Side-chain preferences of an antibody Fv against a DUF1353 protein

The target is a DUF1353 domain-containing protein from Aeromonas salmonicida. Its site is a largely helical surface that combines hydrophobic side chains with polar and positively charged ones.

Target sequence: MLKYKTLAPMLFELLEPHTFTVNGIEYTVPAGFKTDGGTIPRALWAITSPTEYLDQYLVHDYLYTVGSQKCITRQSADALLRDSLIEAGMSTPLAYTVYITVRMFGGSHYVPH

Starting Fv: VH: EVHLLESGGNLVQPGGSLRLSCAASGFTSSLDGISWVRQAPGKGLEWVSGVYFLVGITDYADAVKGRFTITRDNSKNTLYLQMNSLRAEDTAIYYCAKLEFLGSGFSLSSWGQGTLVTVSS VL: DIQMTQSPSSLSASVGDRVTITCQASQDIESDLAWYQQKPGKAPELRIYDATSLYTGVPSRFSGSGSGTDFTFTISSLQPEDIATYYCQQDDDSPFTFGPGTKVDIK

Structure prediction before any mutation:
């Protein structure tokens, strides 16, 4: 689990840079990046812990903020979320529920180029 | 084998209320939902509202926000559209349609026959 | 909300003609577009999903192309049963808005 500073009950600040890859290309979430899981519809908080998968939600929030500028589509960011949740131990049915929900309702949070 | 049947369309006065029902059966995936789509006489299709069944997340077109509400009975196969503060421009055939996840997005893969709502003095 | 436009609003063509209909989105919707056929007096029917994929049972004379903001629906050889109004719909972000429709008639 990455290291965070808690700023509020549902607001976290990344303390150290986090590097990840998409299709062999490396990306870095900078230290100081703030996440509230805001790209994940709030109704999902009733069925999954937002803090258990905070690392995966951080990356998703980041890609929704800068992904268009870095040539990552919203479709790719959402698929990465699903796959990374499964890899982190979330059940496949629940990971697909998260995925479907961001596919349906996440578009207003994705920053266009 | 998917069946959708709308009911409850009627003639109502402006400012009135009406509740539409969508009886749905034959759904095989928990990833699906239902949308309401309307079509004014001689006009195009207009998305009205929808729900994703598993989580119960709903959304509405701007034209109906605050006036229309989707609800479910304890029956998992019946959806309601409560329409309040009706206006003449709400006059339309109202369809319910299966919102099916296909590929990377959603499509209305099965449609009911529609129910007519007329809002007129 | 994402606004959708279509061109043309109507057309007439002969049986066997290639028919092309275009749809434009007010913002990049990637490939999140569906095409529907509505025959007179009937409910709409899904023909293309995800911009390019044929729905089950749809004849191969129907096709879709495009991504981003510009999309095309094609009937390679128009048949009499293809008389209908055709609608595009974006499914990138709820509310899932429709285009205004294109009426296709036979000459």
């Amino acid at each position: 689990m990455l290291k965070y500073k808690t700023l509020a009950p549902m607001l976290f600040e990344l303390l150290e840079p986090h590097t990840f890859t998409v299709n062999g290309i490396e990306y870095t979430v900078p230290a100081g990046f703030k996440t509230d899981g805001g790209t994940i519809p709030r109704a999902l908080w009733a069925i999954t812990s937002p803090t258990e998968y905070l690392d995966q939600y951080l990356v998703h929030d980041y890609l929704y903020t800068v992904g268009s500028q870095k040539c990552i589509t919203r479709q790719s960011a959402d698929a990465l979320l699903r796959d990374s949740l499964i890899e982190a131990g979330m059940s496949t049915p629940l990971a697909y529920t998260v995925y479907i929900t961001v596919r349906m309702f996440g578009g207003s949070h994705y920053v266009p180029h | 084998e998917v069946h959708l049947l709308e009911s409850g369309g009627n003639l109502v006065q402006p400012g009135g209320s009406l509740r539409l029902s969508c009886a749905a059966s034959g759904f095989t995936s928990s990833l699906d939902g239902i949308s309401w789509v309307r079509q004014a006489p001689g006009k195009g299709l207009e998305w009205v509202s929808g729900v994703y069944f598993l989580v119960g997340i709903t959304d509405y077109a701007d034209a109906v926000k605050g006036r229309f509400t989707i609800t479910r009975d304890n029956s998992k196969n019946t959806l309601y559209l409560q329409m309040n503060s009706l206006r003449a421009e709400d006059t339309a055939i109202y369809y319910c349609a299966k919102l099916e996840f296909l590929g990377s997005g959603f499509s209305l893969s099965s449609w009911g026959q529609g129910t007519l709502v007329t809002v007129s003095s | 909300d994402i606004q959708m436009t279509q061109s043309p609003s109507s057309l007439s063509a002969s049986v066997g003609d290639r028919v092309t209909i275009t749809c434009q989105a007010s913002q990049d919707i990637e490939s999140d577009l569906a095409w529907y056929q509505q025959k007179p007096g009937k409910a709409p029917e899904l023909r293309i999903y995800d911009a390019t994929s044929l729905y089950t049972g749809v004849p191969s004379r129907f096709s879709g192309s495009g991504s981003g903001t510009d999309f095309t629906f094609t009937i390679s050889s128009l048949q009499p049963e293809d008389i209908a109004t055709y609608y595009c719909q974006q499914d990138d972000d709820s509310p899932f808005t429709f285009g205004p429709g294109t009426k296709v008639d036979i000459k």

The structures and outcomes described here are all computational predictions for the interface, not measurements. Numbering is sequential along each chain; binder residues are marked heavy or light, and all others belong to the target.

1. Heavy Phe101→Arg replaces a CDR-H3 ring that rests against target Tyr99, Ile100 and Arg103. The swap pushes predicted binding downward and is dropped. The variant cannot be placed reliably on the target, perhaps because it trades aromatic packing for a positive charge beside Arg103.

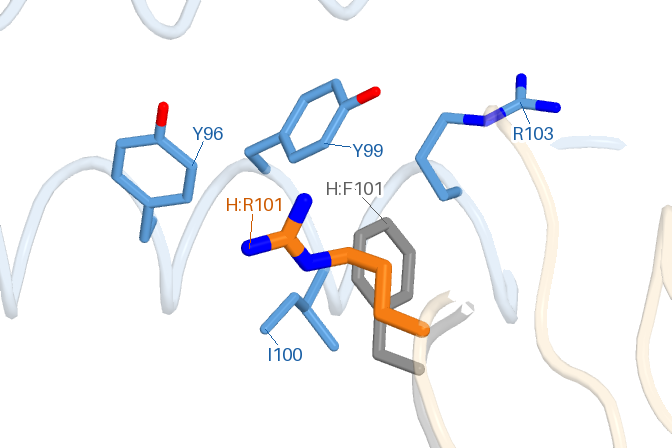
Heavy Phe101→Arg, with the old side chain in gray, the new one in orange, and target Tyr96, Tyr99, Ile100 and Arg103 in blue. These views use one predicted model apiece and draw its polar contacts as dashes; the text follows the consensus of the predictions, so the two can differ.

2. Heavy Ile57→Leu alters a CDR-H2 residue touching target Ala43 and Phe105. Predicted affinity is essentially unaltered, and the parent sequence stands. Leucine retains only Phe105, suggesting that the Ala43 contact contributes little.

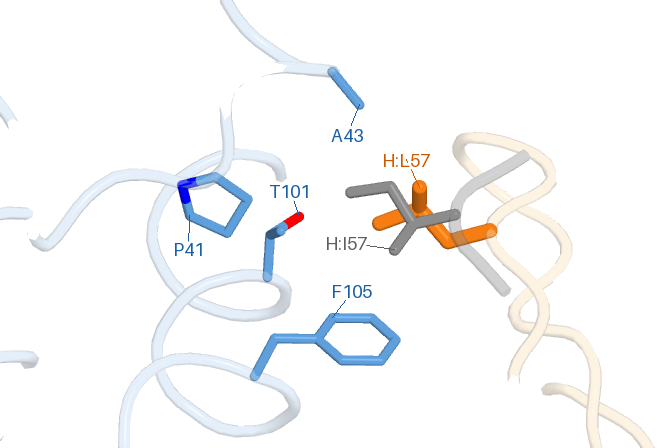
Heavy Ile57→Leu beside target Pro41, Ala43, Thr101 and Phe105.

3. Heavy Ile57→Phe puts a ring at the same position, next to Ala43 and Phe105. It has a neutral influence on modelled binding and is not kept. Phenylalanine additionally reaches Leu44 and Thr101, and heavy Val55 meets Thr97, but heavy Phe101 leaves Arg103, so gains and losses may cancel.

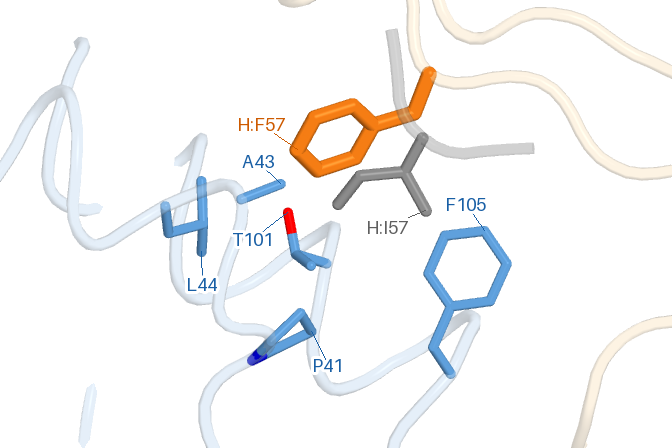
Heavy Ile57→Phe with target Ala43, Leu44, Thr101 and Phe105.

4. Light Ser94→Ala removes a hydroxyl from a CDR-L3 residue that contacts Phe105 and shares a backbone-to-backbone hydrogen bond with Met104. The variant is predicted to perform like the parent sequence, which is retained. Both interactions persist, and neither appears to need the hydroxyl.

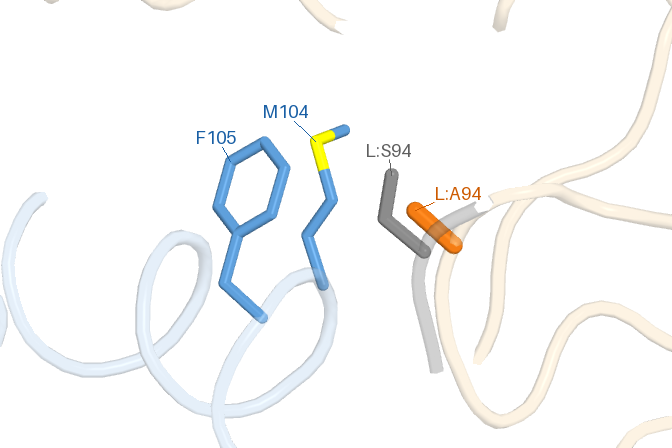
Light Ser94→Ala beside target Met104 and Phe105.

5. Light Asp93→Ser shortens a CDR-L3 residue that lies against Gly107 and Ser108 and hydrogen-bonds to their backbone. Following the swap, the Fv is expected to bind about as strongly as before, and aspartate stays. Serine only grazes Arg74, Met104 and Gly107, while heavy Val55 gains Thr97. The lost bonds may be worth little or be offset by that packing.

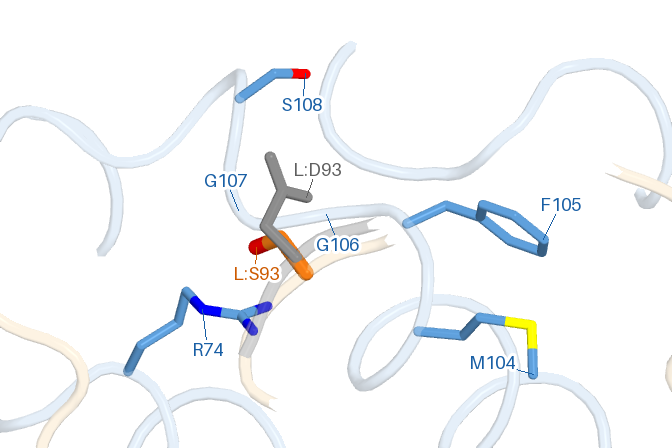
Light Asp93→Ser with target Arg74, Met104, Gly107 and Ser108.

6. Light Glu30→Ser changes a CDR-L1 residue that runs along Thr73, Arg74 and Gln75, hydrogen-bonding to the backbone of the latter two. The prediction is a poorer binder than the parent sequence, so glutamate remains. No dependable bound arrangement emerges; serine is plausibly too short to reach that backbone, and it lacks a charge to complement Arg74.

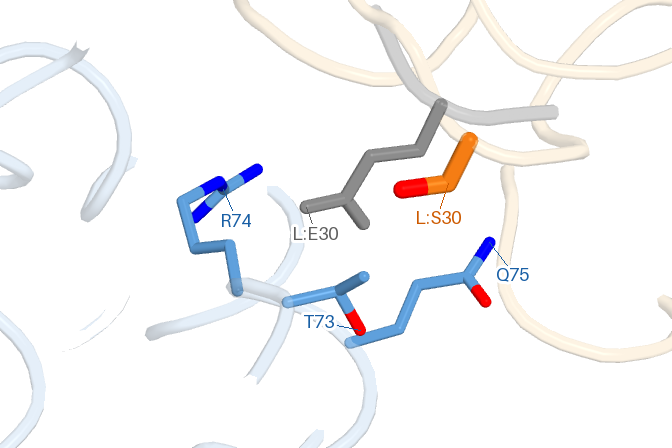
Light Glu30→Ser beside target Thr73, Arg74 and Gln75.

7. Heavy Leu99→Met exchanges a CDR-H3 side chain in contact with target Met104. The swap moves predicted binding essentially nowhere and is set aside. Methionine makes the same contact, so either hydrophobic side chain seems adequate.

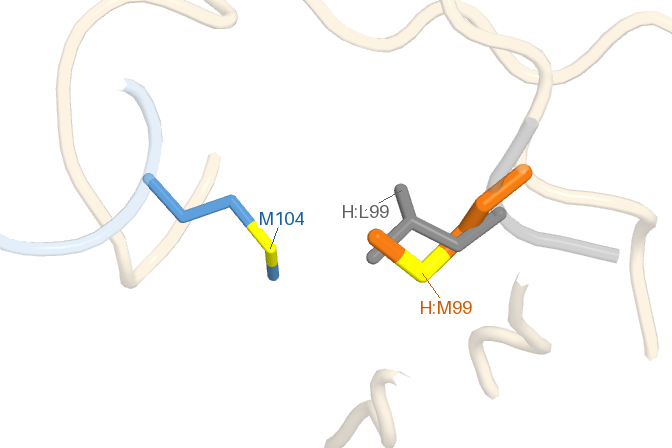
Heavy Leu99→Met next to target Met104.

8. Light Phe96→Tyr adds a hydroxyl to a CDR-L3 ring that also leans on Met104. Predicted affinity is improved, and the variant becomes the parent sequence. Tyrosine hydrogen-bonds to the Met104 backbone. This bond may outweigh the accompanying losses: heavy Asp59 leaves Phe105, and hydrogen bonds disappear between heavy Ser104 and Gln75 and between light Asp93 and Gly107.

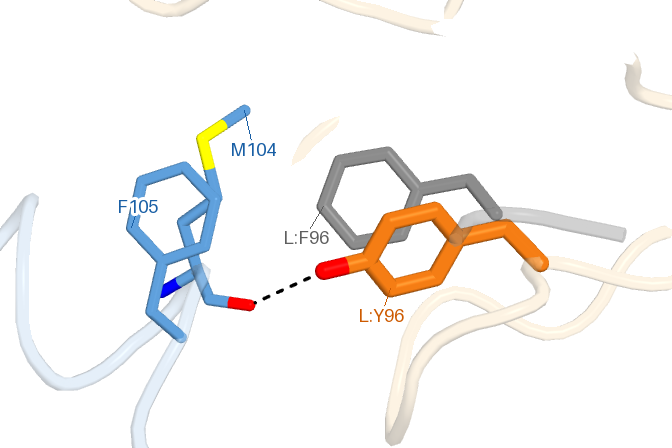
Light Phe96→Tyr with target Met104 and Phe105.

9. Light Asp92→Trp replaces a CDR-L3 residue that holds Arg74 through a salt bridge and a backbone hydrogen bond. The swap favors modelled binding and is carried forward. Tryptophan keeps the backbone bond, lies against Arg74, Gly107 and Tyr110, and hydrogen-bonds to the Gly107 backbone. Elsewhere, the heavy chain gains packing on Gln75, Ile100 and Arg103, while CDR-L1 loses contacts with Gln75. The broad indole probably offers more here than the charge pair does.

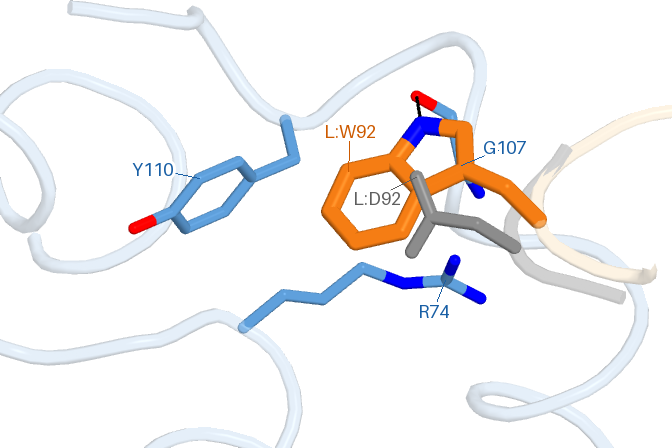
Light Asp92→Trp among target Arg74, Gly107 and Tyr110.

10. Heavy Phe106→Tyr adds a hydroxyl to the CDR-H3 ring seated against Ile100, Arg103 and Met104. The variant is predicted to underperform the parent sequence and is dropped. Tyrosine keeps Ile100 and Met104, but both it and heavy Phe101 lose Arg103. CDR-H2 contacts shift, and a salt bridge from light Asp32 to Arg74 breaks. The hydroxyl finds no hydrogen-bond partner on the target and may disturb a close fit.

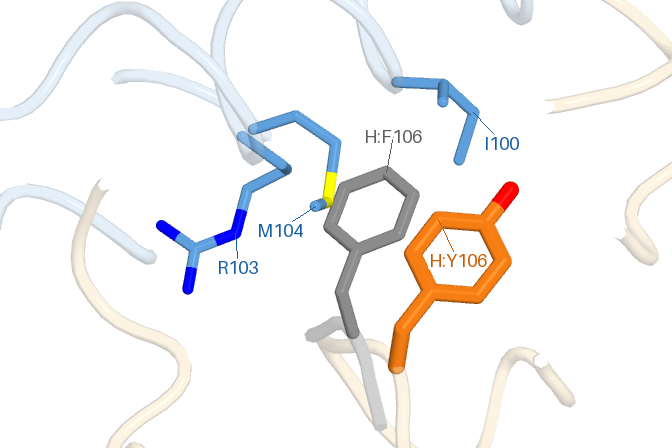
Heavy Phe106→Tyr beside target Ile100, Arg103 and Met104.

11. Heavy Ile57→Trp enlarges the residue touching Ala43 and Phe105. Following the swap, the Fv is expected to bind more strongly, and it becomes the parent sequence. Tryptophan covers Met104 and Phe105, and heavy Val55 gains Thr101 and Phe105, although light Tyr96 loses its bond to Met104. Reaching Met104, which neither leucine nor phenylalanine does, may explain the gain.

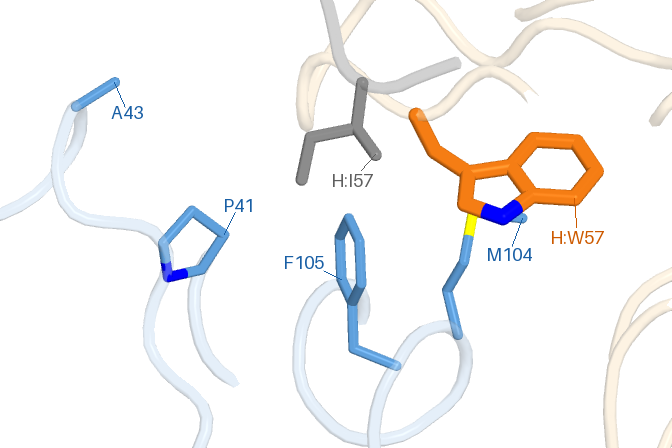
Heavy Ile57→Trp with target Pro41, Ala43, Met104 and Phe105.

12. Light Asp93→Ser recurs in the current background, where aspartate rests on Gly107 and Ser108 without hydrogen bonds. The prediction is a binder on par with the parent sequence, which stands. Serine touches only Gly107, again suggesting that this carboxylate matters little.

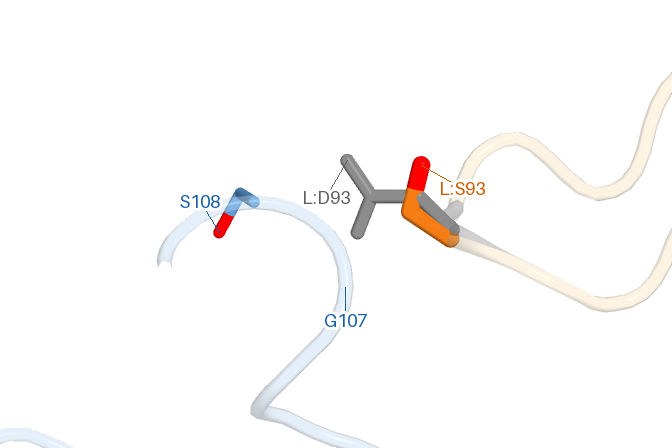
Light Asp93→Ser next to target Gly107 and Ser108.

13. Light Trp92→Glu puts an acid in place of the ring spanning Arg74, Gly107 and Tyr110. The swap pushes computed binding downward and is not kept. Glutamate retains the backbone bond to Arg74 and forms a salt bridge with it, but loses Gly107 and Tyr110. Light Asp32 gives up its own bridge to Arg74, while light Ser31 regains a bond to Gln75. As with aspartate, charge seems a poor substitute for the indole's contacts.

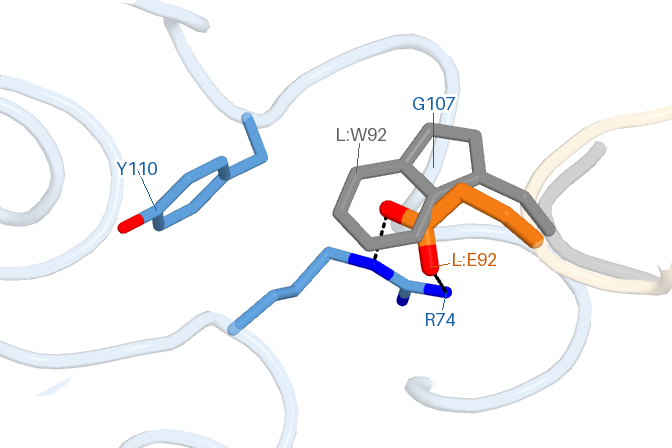
Light Trp92→Glu among target Arg74, Gly107 and Tyr110.

14. Heavy Ser104→Met lengthens a CDR-H3 residue that touches Gln75 and bonds through its backbone to Arg103. Predicted affinity is about the same, and serine stays. Methionine preserves both interactions, probably because the hydrogen bond needs no particular side chain.

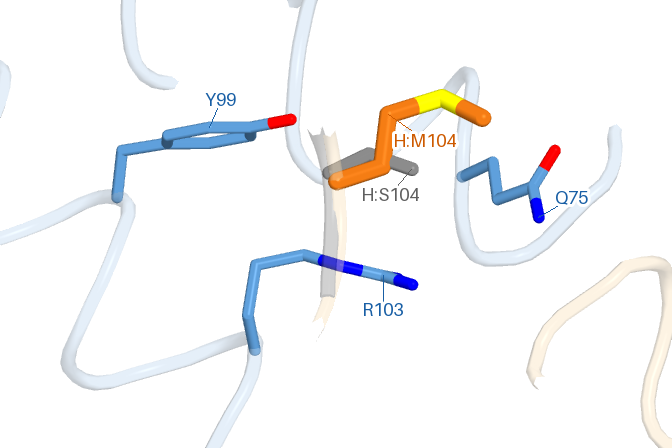
Heavy Ser104→Met beside target Gln75, Tyr99 and Arg103.

15. Light Trp92→Ile substitutes a branched aliphatic group for the indole against Arg74, Gly107 and Tyr110. The swap disfavors modelled binding and is discarded. Isoleucine keeps only the backbone bond to Arg74; light Asp32 loses its Arg74 salt bridge, and light Asp93 leaves Gly107 and Ser108. Hydrophobicity alone appears insufficient without tryptophan's reach and hydrogen-bond donor.

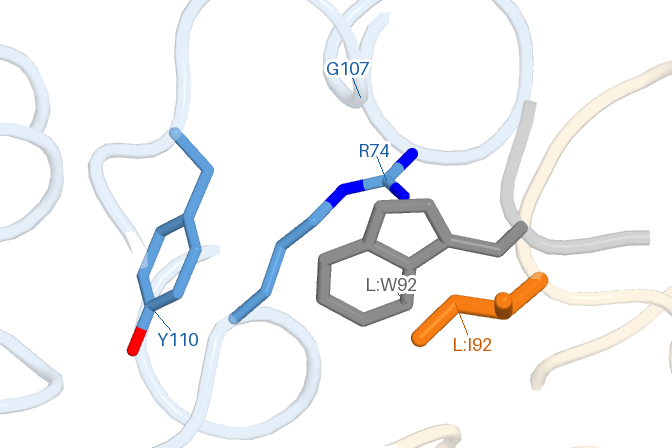
Light Trp92→Ile with target Arg74, Gly107 and Tyr110.

The best design combines heavy Ile57→Trp, light Asp92→Trp and light Phe96→Tyr. It is predicted to bind far better than the starting Fv, and its interface is modelled with confidence.

Final Fv: VH: EVHLLESGGNLVQPGGSLRLSCAASGFTSSLDGISWVRQAPGKGLEWVSGVYFLVGWTDYADAVKGRFTITRDNSKNTLYLQMNSLRAEDTAIYYCAKLEFLGSGFSLSSWGQGTLVTVSS VL: DIQMTQSPSSLSASVGDRVTITCQASQDIESDLAWYQQKPGKAPELRIYDATSLYTGVPSRFSGSGSGTDFTFTISSLQPEDIATYYCQQDWDSPYTFGPGTKVDIK

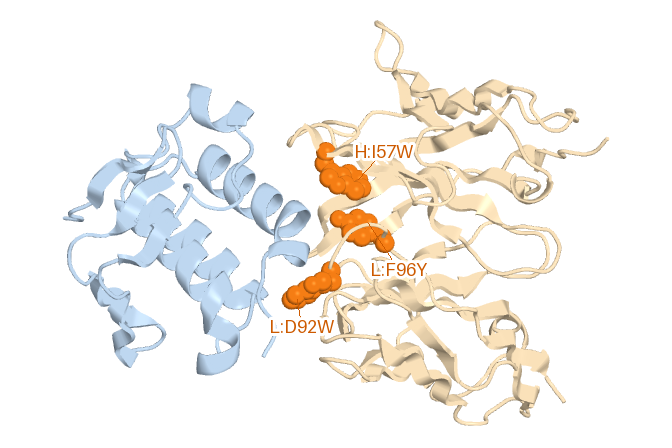
The whole final complex, with the target in pale blue, the binder in pale orange, and side chains that differ from the start as orange spheres.

Against this target, the predictions favor aromatic coverage of the helical surface from Tyr99 to Phe105, supplied by phenylalanines at heavy 101 and 106 and tryptophan at heavy 57. Around Arg74, they favor tryptophan at light 92, extending to Gly107 and Tyr110, and glutamate at light 30, bonding to the target backbone. Light Asp32 pairs with Arg74 and Arg103, although no variant tests it. Tyrosine is preferred at light 96 when introduced, but its hydrogen bond is absent from the final complex, leaving its role there uncertain.

Heavy 99 and 104 and light 93 and 94 tolerate the swaps tried, without predicted gain. The changes the predictions advise against are arginine at heavy 101, an added hydroxyl at heavy 106, shortening light 30 to serine, and an acidic or smaller aliphatic side chain at light 92.